Student: The surface this nanobody covers spans helices, strands and loops of its target, a PadR N-terminal domain-containing transcription regulator from Eubacteriales.

Target sequence: MKKTKKYSPRHAPSFILLFLSRGSNYGGAILKMMEEEIPCFLGDSAMVYRTLQDLEEEGLVVSQWEMPDTGRPTKNYKMTEQGWQSLFDAEEDIRKRTDNHLFFLSQLEKVKKTKTDNSNS

Starting nanobody: QVQLVESGGGLVQAGGSLRLSCAVSGRTSNILEMGWFRQAPGKEREFVATIGVRGGKTLYADSVKGRFTISRDTAKNMVFLQMNSLKIEDTALYYCAVFEFDDDDDDDDDGPKAYWGQGTQVTVSS

Structure prediction before any mutation:
């Protein structure tokens, strides 16, 4: 058994709600969309399924069990009205954090340029 | 490796009650949900009830809502199904199931792995 690593990327619930805004879906499909579309996705299947459970407990999604012919039950998740509201409410915090990260990157570029210029002198 | 042992099945008259139990052992740290499914003769296995292990959220099939109650004993890793107001159409082989993610291998992206018990028979007579 590999070492257990638990990733909980910041805003994972909001990203899952974002992908569910496209329609109801299974956890595996949500994971694949996140892996393919988020530029630097650092989550895994455990994060997605645990977050979906937390969202359902909070009333932000609902689920329905489906019994496909292959015999493996799966859950289909759908956003509730509270889930839509939570998705929209996430904008303010995400914008604030984005602004802070852009400030950091801008300042780091100045630091790197200063260090390079000093090395050339 | 998860092992499941069901008990509590039997013969009961319509309108009666039964309580099913499922003991879950082995590696249980990755379990997301536990529950009960059933299969009547000549029919496909169908969902009955599940309970989430993180928050205890319960889900029920429409056919059993208000009559069946799922619960768990977290200290003993057990899950129970209290079945009240039993009907002849509840006659089936009842399977305990647990659903876990497999952290050994990220290519399990298709969803949680299911483990099944051997089933316990519930027979409801008129």
């Amino acid at each position: 058994m590999k070492k257990t690593k638990k990733y909980s990327p910041r805003h994972a619930p909001s990203f899952i709600l974002l992908f569910l805004s496209r329609g109801s879906n299974y956890g595996g499909a949500i994971l694949k969309m996140m892996e393919e579309e988020i530029p630097c996705f650092l989550g895994d299947s455990a994060m997605v399924y645990r977050t979906l459970q937390d969202l359902e407990e909070e009333g932000l999604v609902v689920s329905q069990w489906e019994m496909p012919d292959t015999g493996r039950p799966t859950k289909n998740y759908k956003m509730t009205e509270q889930g839509w509201q939570s998705l929209f409410d996430a904008e303010e915090d995400i914008r604030k954090r984005t602004d802070n990260h852009l400030f950091f990157l801008s300042q780091l570029e100045k630091v790197k340029k200063t260090k390079t210029d000093n090395s050339n002198s | 490796q998860v092992q499941l042992v069901e008990s509590g099945g039997g013969l009961v008259q319509a309108g009666g009650s039964l309580r099913l139990s499922c003991a879950v052992s082995g590696r249980t740290s990755n379990i997301l949900e536990m529950g009960w499914f059933r299969q009547a003769p000549g029919k496909e296995r169908e969902f009955v009830a599940t309970i989430g292990v993180r928050g205890g959220k319960t889900l029920y099939a429409d056919s059993v809502k208000g009559r069946f109650t799922i619960s768990r004993d977290t200290a003993k890793n057990m899950v129970f199904l209290q079945m009240n107001s039993l009907k002849i159409e509840d006659t089936a082989l009842y399977y305990c199931a647990v659903f876990e993610f497999d952290d050994d291998d990220d290519d399990d992206d298709d969803g949680p792995k299911a483990y099944w018990g051997q089933g316990t028979q519930v027979t409801v007579s008129s």

Tutor: All structures and binding outcomes here are computed, not measured. Numbering is sequential along each chain rather than by an antibody scheme. Swaps are always in the binder, and the residues they touch are the target's.

Student: In CDR3, Gly111's backbone hydrogen-bonds to target Arg72, which Lys113 grazes. How is G111N+K113W predicted to rank against the start?

Tutor: Far below it. No reliable pose emerges, so contacts cannot explain why.

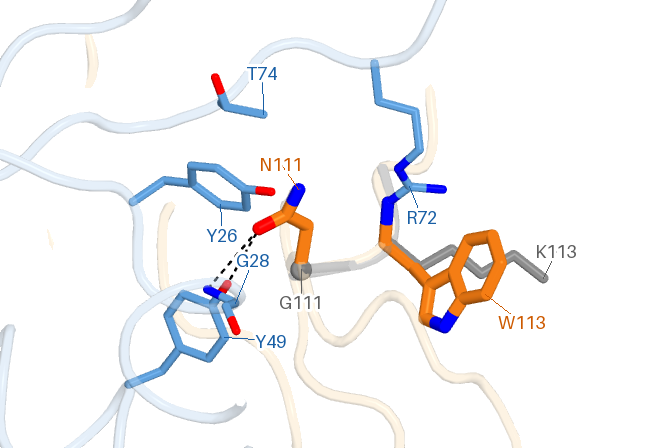
G111N+K113W near target Tyr49 and Arg72, with old side chains gray, new ones orange and target residues blue. The close-ups each come from a single predicted structure, whose polar contacts are dashed; a bond that most other predictions lack is treated as absent in the text.

Student: In CDR2, Gly52 brushes target Gln53 and Lys57 rests against Glu56. Before I order G52N+K57L, is it expected to hurt binding?

Tutor: No, it helps, and becomes the running best. Asn52 packs against Gln53 and hydrogen-bonds to Glu56 and Lys75, while Leu57 still meets Glu56. The amide plausibly satisfies polar groups glycine cannot reach, though either swap could contribute.

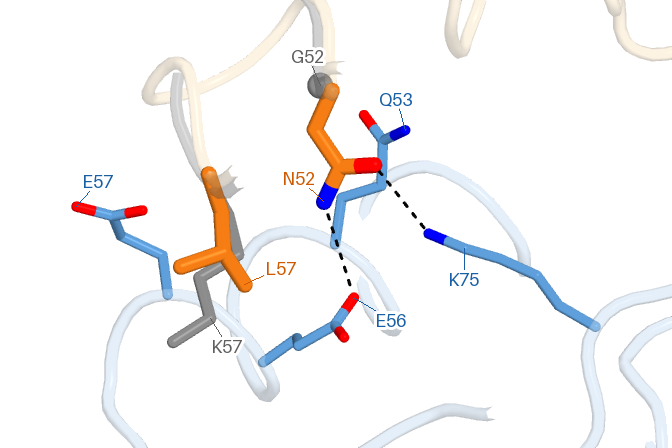
G52N+K57L with target Gln53, Glu56 and Lys75.

Student: Binder Arg54 lies against target Arg50 and Gln53 and salt-bridges Asp54; Leu59 skims Glu56, Ser63, Trp65 and Lys75. Is predicted binding worse or better with R54H+L59K?

Tutor: Worse. Lys59 gains a salt bridge to Glu56, but binder Asn52 loses its bond there, and His54 touches only Arg50. Histidine may be too short to reach Asp54.

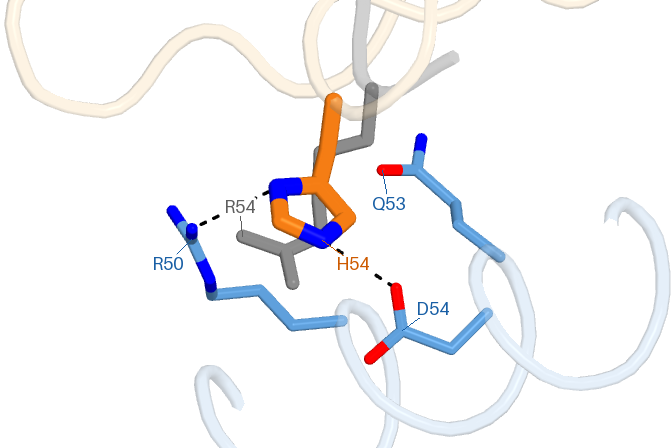
R54H with target Arg50, Gln53 and Asp54.

Student: Leu59 has only those glancing contacts, and CDR3's Ala114 hardly reaches target Arg72. Is L59F+A114P predicted to bind more strongly?

Tutor: Yes, and it is the new running best. Phe59 lies against Glu56 and Lys75, Pro114 against Arg72, and binder Asn52 trades its Glu56 bond for one to Gln53. Both rings probably cover the carbon stems of long charged side chains.

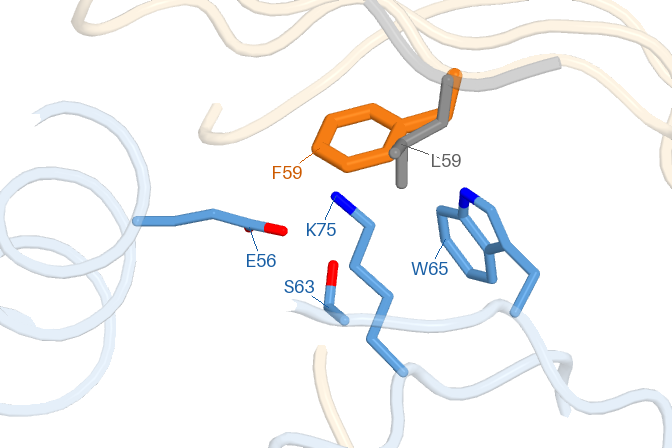
L59F with target Glu56, Trp65 and Lys75.

Student: Arg54 bridges to target Asp54, and CDR3's Phe99 sits on Trp65 and Pro73. True or false: R54L+F99H is predicted to bind less tightly than the running best.

Tutor: True, by a wide margin, with no trustworthy pose. Removing a salt bridge and making a hydrophobic contact more polar could each be costly.

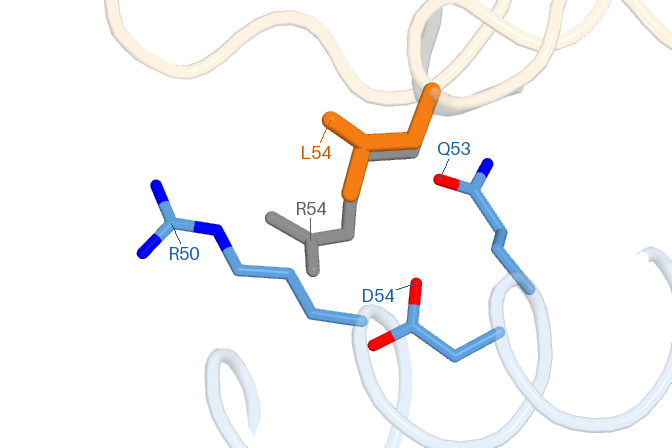
R54L laid onto the earlier design's pose, with target Arg50, Gln53 and Asp54.

Student: CDR1's Leu32 touches target Tyr49 and Gln53, and Asp102's backbone bonds to Ser45. Is L32I+D102G a predicted downgrade?

Tutor: No, a lateral move, so it isn't kept. Ile32 still meets Tyr49, and the backbone bonds to Gln53 and Ser45 survive, presumably because they need no particular side chain.

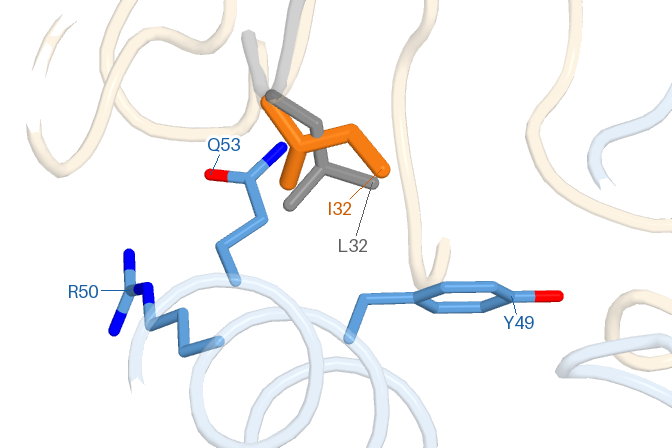
L32I with target Tyr49 and Gln53.

Student: Asp108 grazes target Lys32, and Gly111 has its backbone bond to Arg72. Where do the predictions rank D108L+G111W?

Tutor: Below the running best. Leu108 reaches Leu31 and Lys32, while Trp111 settles on Ser45 and Tyr49 and gives up the Arg72 bond. The added bulk may force the loop into a poorer arrangement.

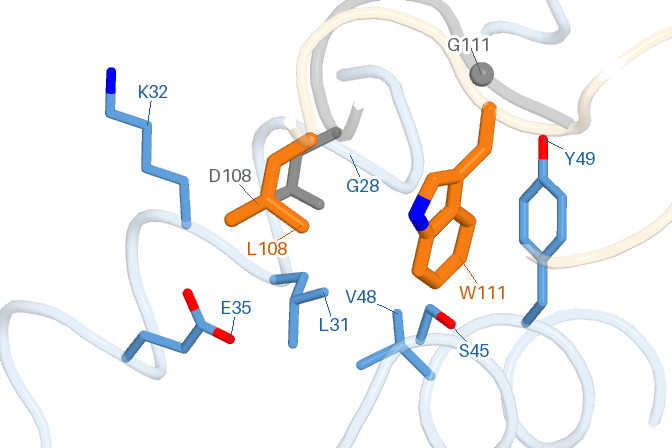
D108L+G111W with target Leu31, Lys32, Ser45 and Tyr49.

Student: Arg54 pairs with target Asp54 but sits near the like-charged Arg50; Asp109 brushes Gly28. Should I expect R54Q+D109Y to hurt binding?

Tutor: No, it is essentially neutral and isn't adopted. Gln54 hydrogen-bonds to Asp54 and Arg50's backbone, and Tyr109 meets Leu31, Lys32 and Glu35. A long hydrogen-bond donor may suffice at binder position 54, unless the tyrosine masks a loss.

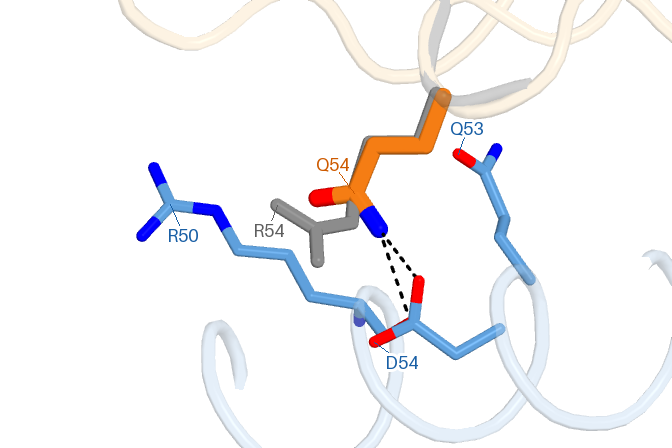
R54Q with target Arg50, Gln53 and Asp54.

Student: Pro112 rests on target Tyr49, and Pro114 on Arg72. Is modelled binding worse or better with P112V+P114T?

Tutor: Neither, so the prolines stay. Val112 keeps Tyr49 and bonds to Arg72 through its backbone, and binder Asp110 salt-bridges Arg72. These may offset Thr114's fainter contact and binder Gly111's lost bond.

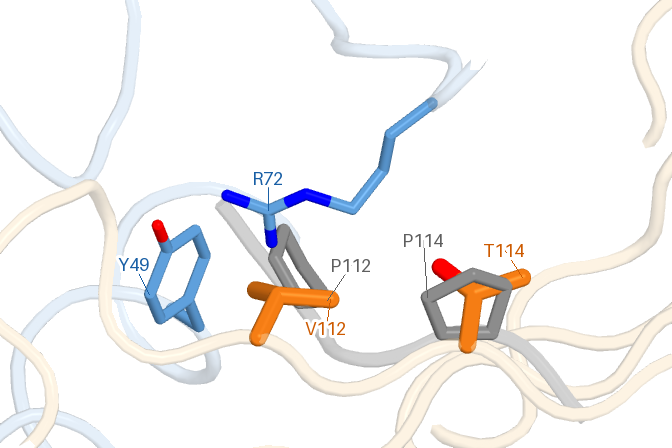
P112V+P114T with target Tyr49 and Arg72.

Student: Phe59 covers target Glu56 and Lys75, and Asp110 leans on Arg72. Is F59W+D110W predicted to bind more strongly?

Tutor: No, more weakly. Trp59 adds Trp65 and bonds to Ser63, while Trp110 leaves Arg72 for Tyr26, Gly28 and Ala29. Binder Asn52 loses its Gln53 bond, so the large rings may disturb more than they add.

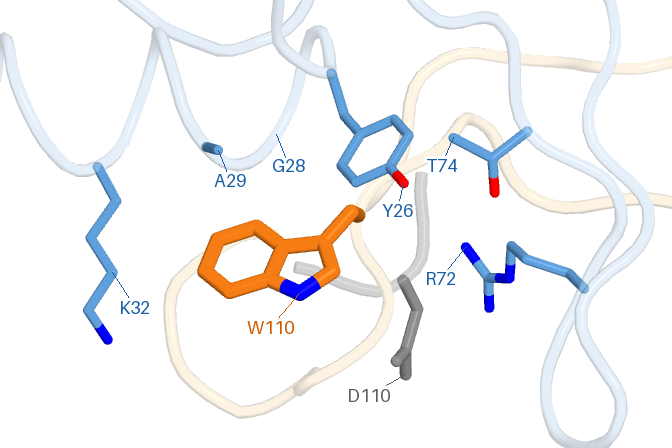
D110W with target Tyr26, Gly28, Ala29 and Arg72.

Student: Leu32 packs against target Tyr49 and Gln53, and Phe59 against Glu56 and Lys75. True or false: L32G+F59H has weaker predicted binding.

Tutor: False; it is roughly equal, and the running best stands. Gly32 keeps only the backbone bond to Gln53. His59 retains the packing and hydrogen-bonds to Glu56, Ser63 and Lys75, perhaps compensating.

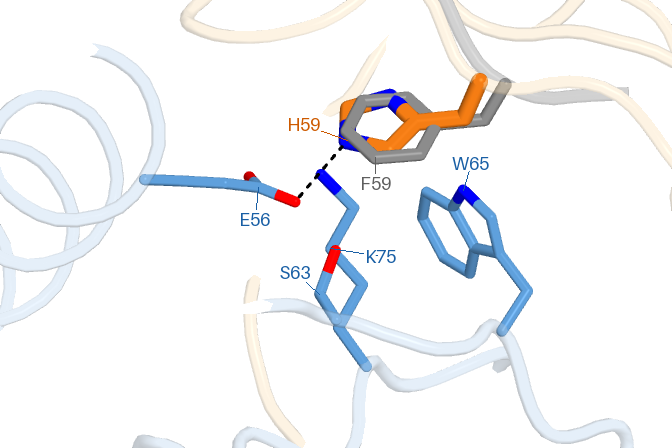
F59H with target Glu56, Ser63 and Lys75.

Student: CDR3's Phe101 contacts target Ala46 and Arg50, and Asp108 just reaches Lys32. Is F101H+D108S a predicted downgrade?

Tutor: No, an upgrade, and it takes over as the running best. His101 sits on Ser45 and Ala46, Ser108 skims Gly28 and Tyr49, and binder Asp103 now bonds to Ser45 in place of Asp102. A smaller, polar ring may suit that helix, or the acidic loop may settle better with one charge fewer.

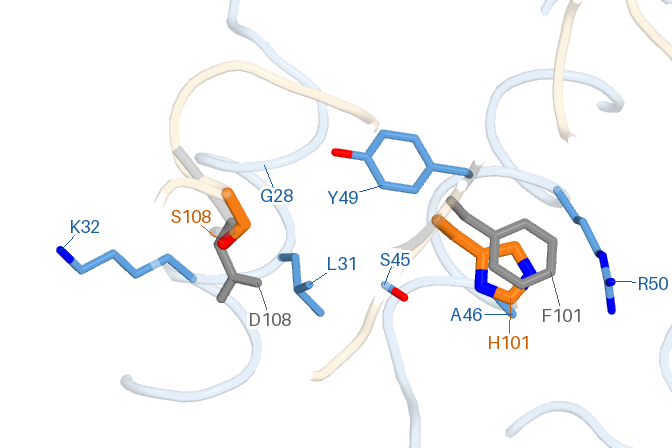
F101H+D108S with target Gly28, Ser45, Ala46 and Tyr49.

Student: CDR2's Gly55 grazes target Glu57, and Pro112 lies on Tyr49. How should G55Y+P112S rank in predicted binding?

Tutor: Far below the running best, with no dependable pose to explain it. Glycine may permit a turn that other residues strain, or serine may cover Tyr49 poorly.

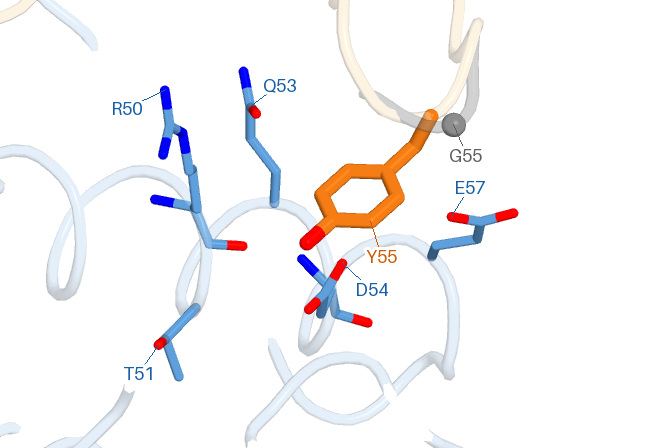
G55Y laid onto the earlier design's pose, with target Gln53, Asp54 and Glu57.

Student: From those same positions and contacts, is G55S+P112L expected to hurt binding?

Tutor: Yes, it suffers greatly. Ser55 still only grazes Glu57, and Leu112 touches Tyr49 and Trp65, but binder Leu32 and Asn52 lose their Gln53 bonds, and Asn52 its Lys75 bond too. Since valine is tolerated at 112, I suspect the lost glycine, although neither swap is isolated.

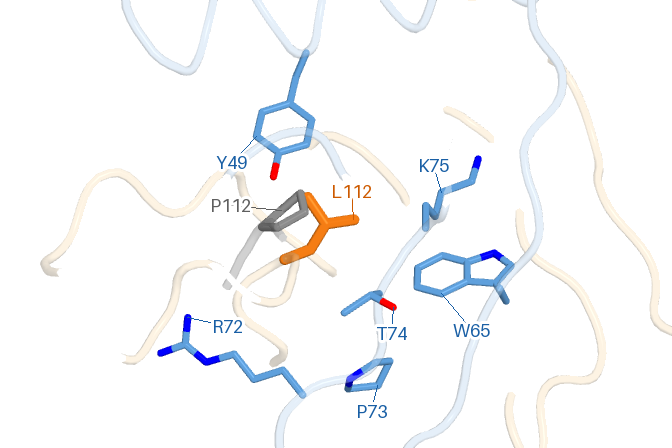
P112L with target Tyr49, Trp65 and Lys75.

Student: Asp109 now salt-bridges target Lys32 and bonds to Ala29's backbone; Asp110 touches Arg72 and Thr74. Is predicted binding worse or better with D109E+D110Y?

Tutor: Unchanged, so neither swap is kept. Glu109 preserves both interactions and Tyr110 stays on Arg72, which probably explains the tie.

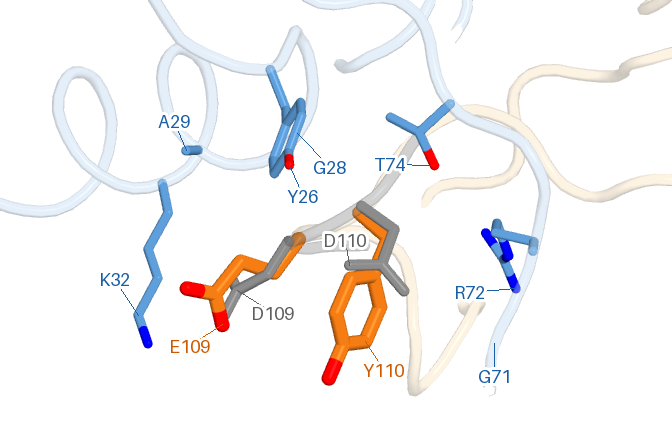
D109E+D110Y with target Ala29, Lys32 and Arg72.

Student: Asp105 salt-bridges target Arg72, to which Gly111's backbone also bonds. Is D105V+G111Y predicted to bind more strongly?

Tutor: No, more weakly. Val105 has no lasting contact. Tyr111 keeps the bond and spreads over Tyr49, Trp65, Thr74 and Lys75, but binder Glu33 loses its packing on Lys75 and Asn52 its bond there. Crowding and the missing salt bridge are both plausible causes.

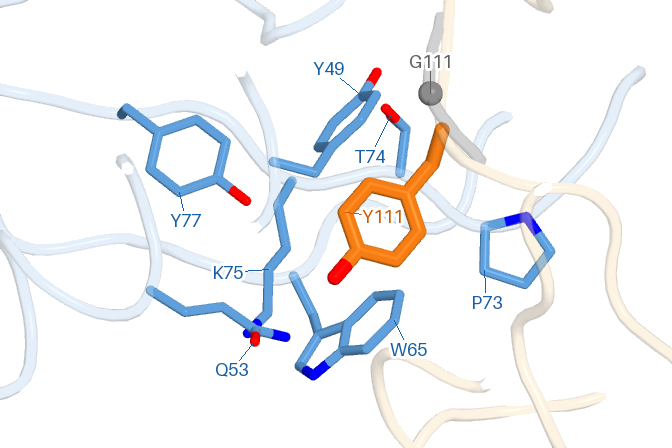
G111Y with target Tyr49, Trp65, Thr74 and Lys75.

Student: Asp107 only brushes target Arg72, Gly111's partner. True or false: D107G+G111D is predicted to bind less tightly.

Tutor: True. Gly107 makes no stable contact, while Asp111 keeps Arg72 and adds bonds to Gly28 and Tyr49. Binder Asp103 loses a bond to Ser45, again suggesting a shifted loop.

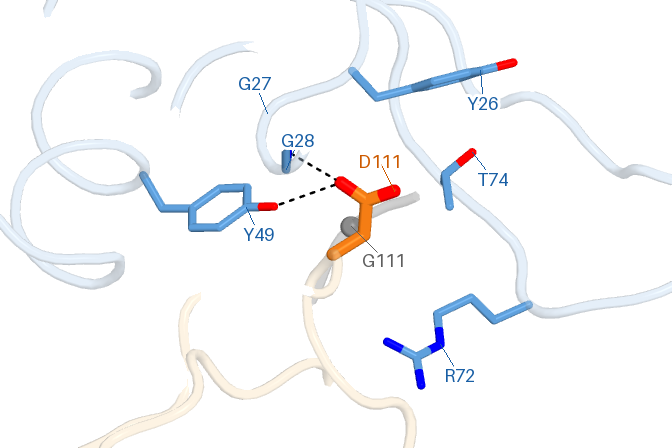
G111D with target Gly28, Tyr49 and Arg72.

Student: Asp103 hydrogen-bonds to target Ser45 near the like-charged Asp44, and Gly111 holds Arg72. Is D103L+G111T a predicted downgrade?

Tutor: Yes, a large one. Thr111 keeps its bond and packs against Arg72 and Thr74, but Leu103 loses hold of the target and binder Asp109 loses its Ala29 bond. The loop probably sacrifices polar anchors for little return.

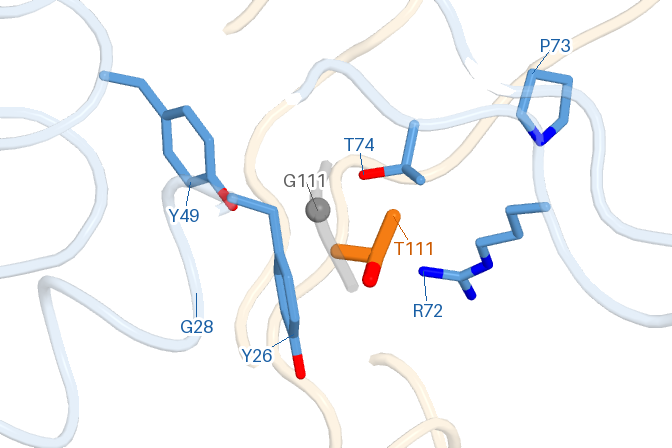
G111T with target Arg72 and Thr74.

Student: Which design is best overall, and what does this target want?

Tutor: The one carrying G52N+K57L+L59F+F101H+D108S+A114P. It is predicted to bind far better than the start, with a confidently modelled interface.

Final nanobody: QVQLVESGGGLVQAGGSLRLSCAVSGRTSNILEMGWFRQAPGKEREFVATINVRGGLTFYADSVKGRFTISRDTAKNMVFLQMNSLKIEDTALYYCAVFEHDDDDDDSDDGPKPYWGQGTQVTVSS

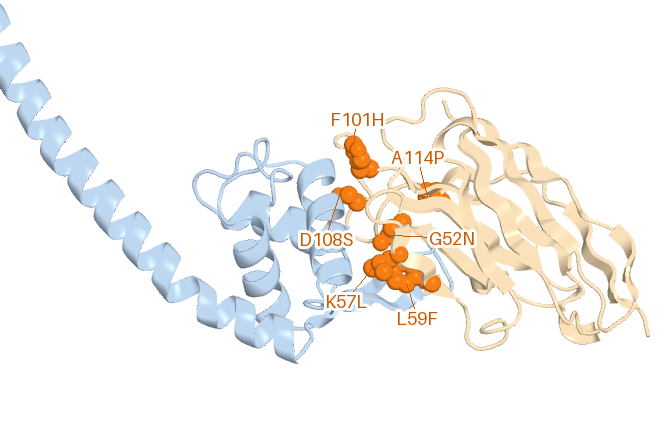
The whole final complex, target pale blue and binder pale orange, with side chains that differ from the start as orange spheres.

Tutor: The predictions favor aromatic cover for the target's Trp65, Met67 and Pro73 patch, shared among binder Phe37, Phe47, Phe99 and Trp116. Around target Gln53, Glu56 and Lys75, they favor binder Glu33's salt bridge, an amide at 52, leucine at 57 and a modest ring at 59. Target Asp54 suits a long donor, arginine or glutamine, at binder 54.

In CDR3, they favor histidine at 101 and aspartate at 103 by target Ser45, serine at 108, acids at 105 and 109 facing Arg72 and Lys32, and proline or valine at 112 on Tyr49.

Because every swap comes paired, individual credit is uncertain. Still, every variant replacing binder Gly55 or Gly111 is predicted to bind worse, often despite extra contacts. The predictions favor keeping those glycines and avoiding bulk that displaces existing hydrogen bonds.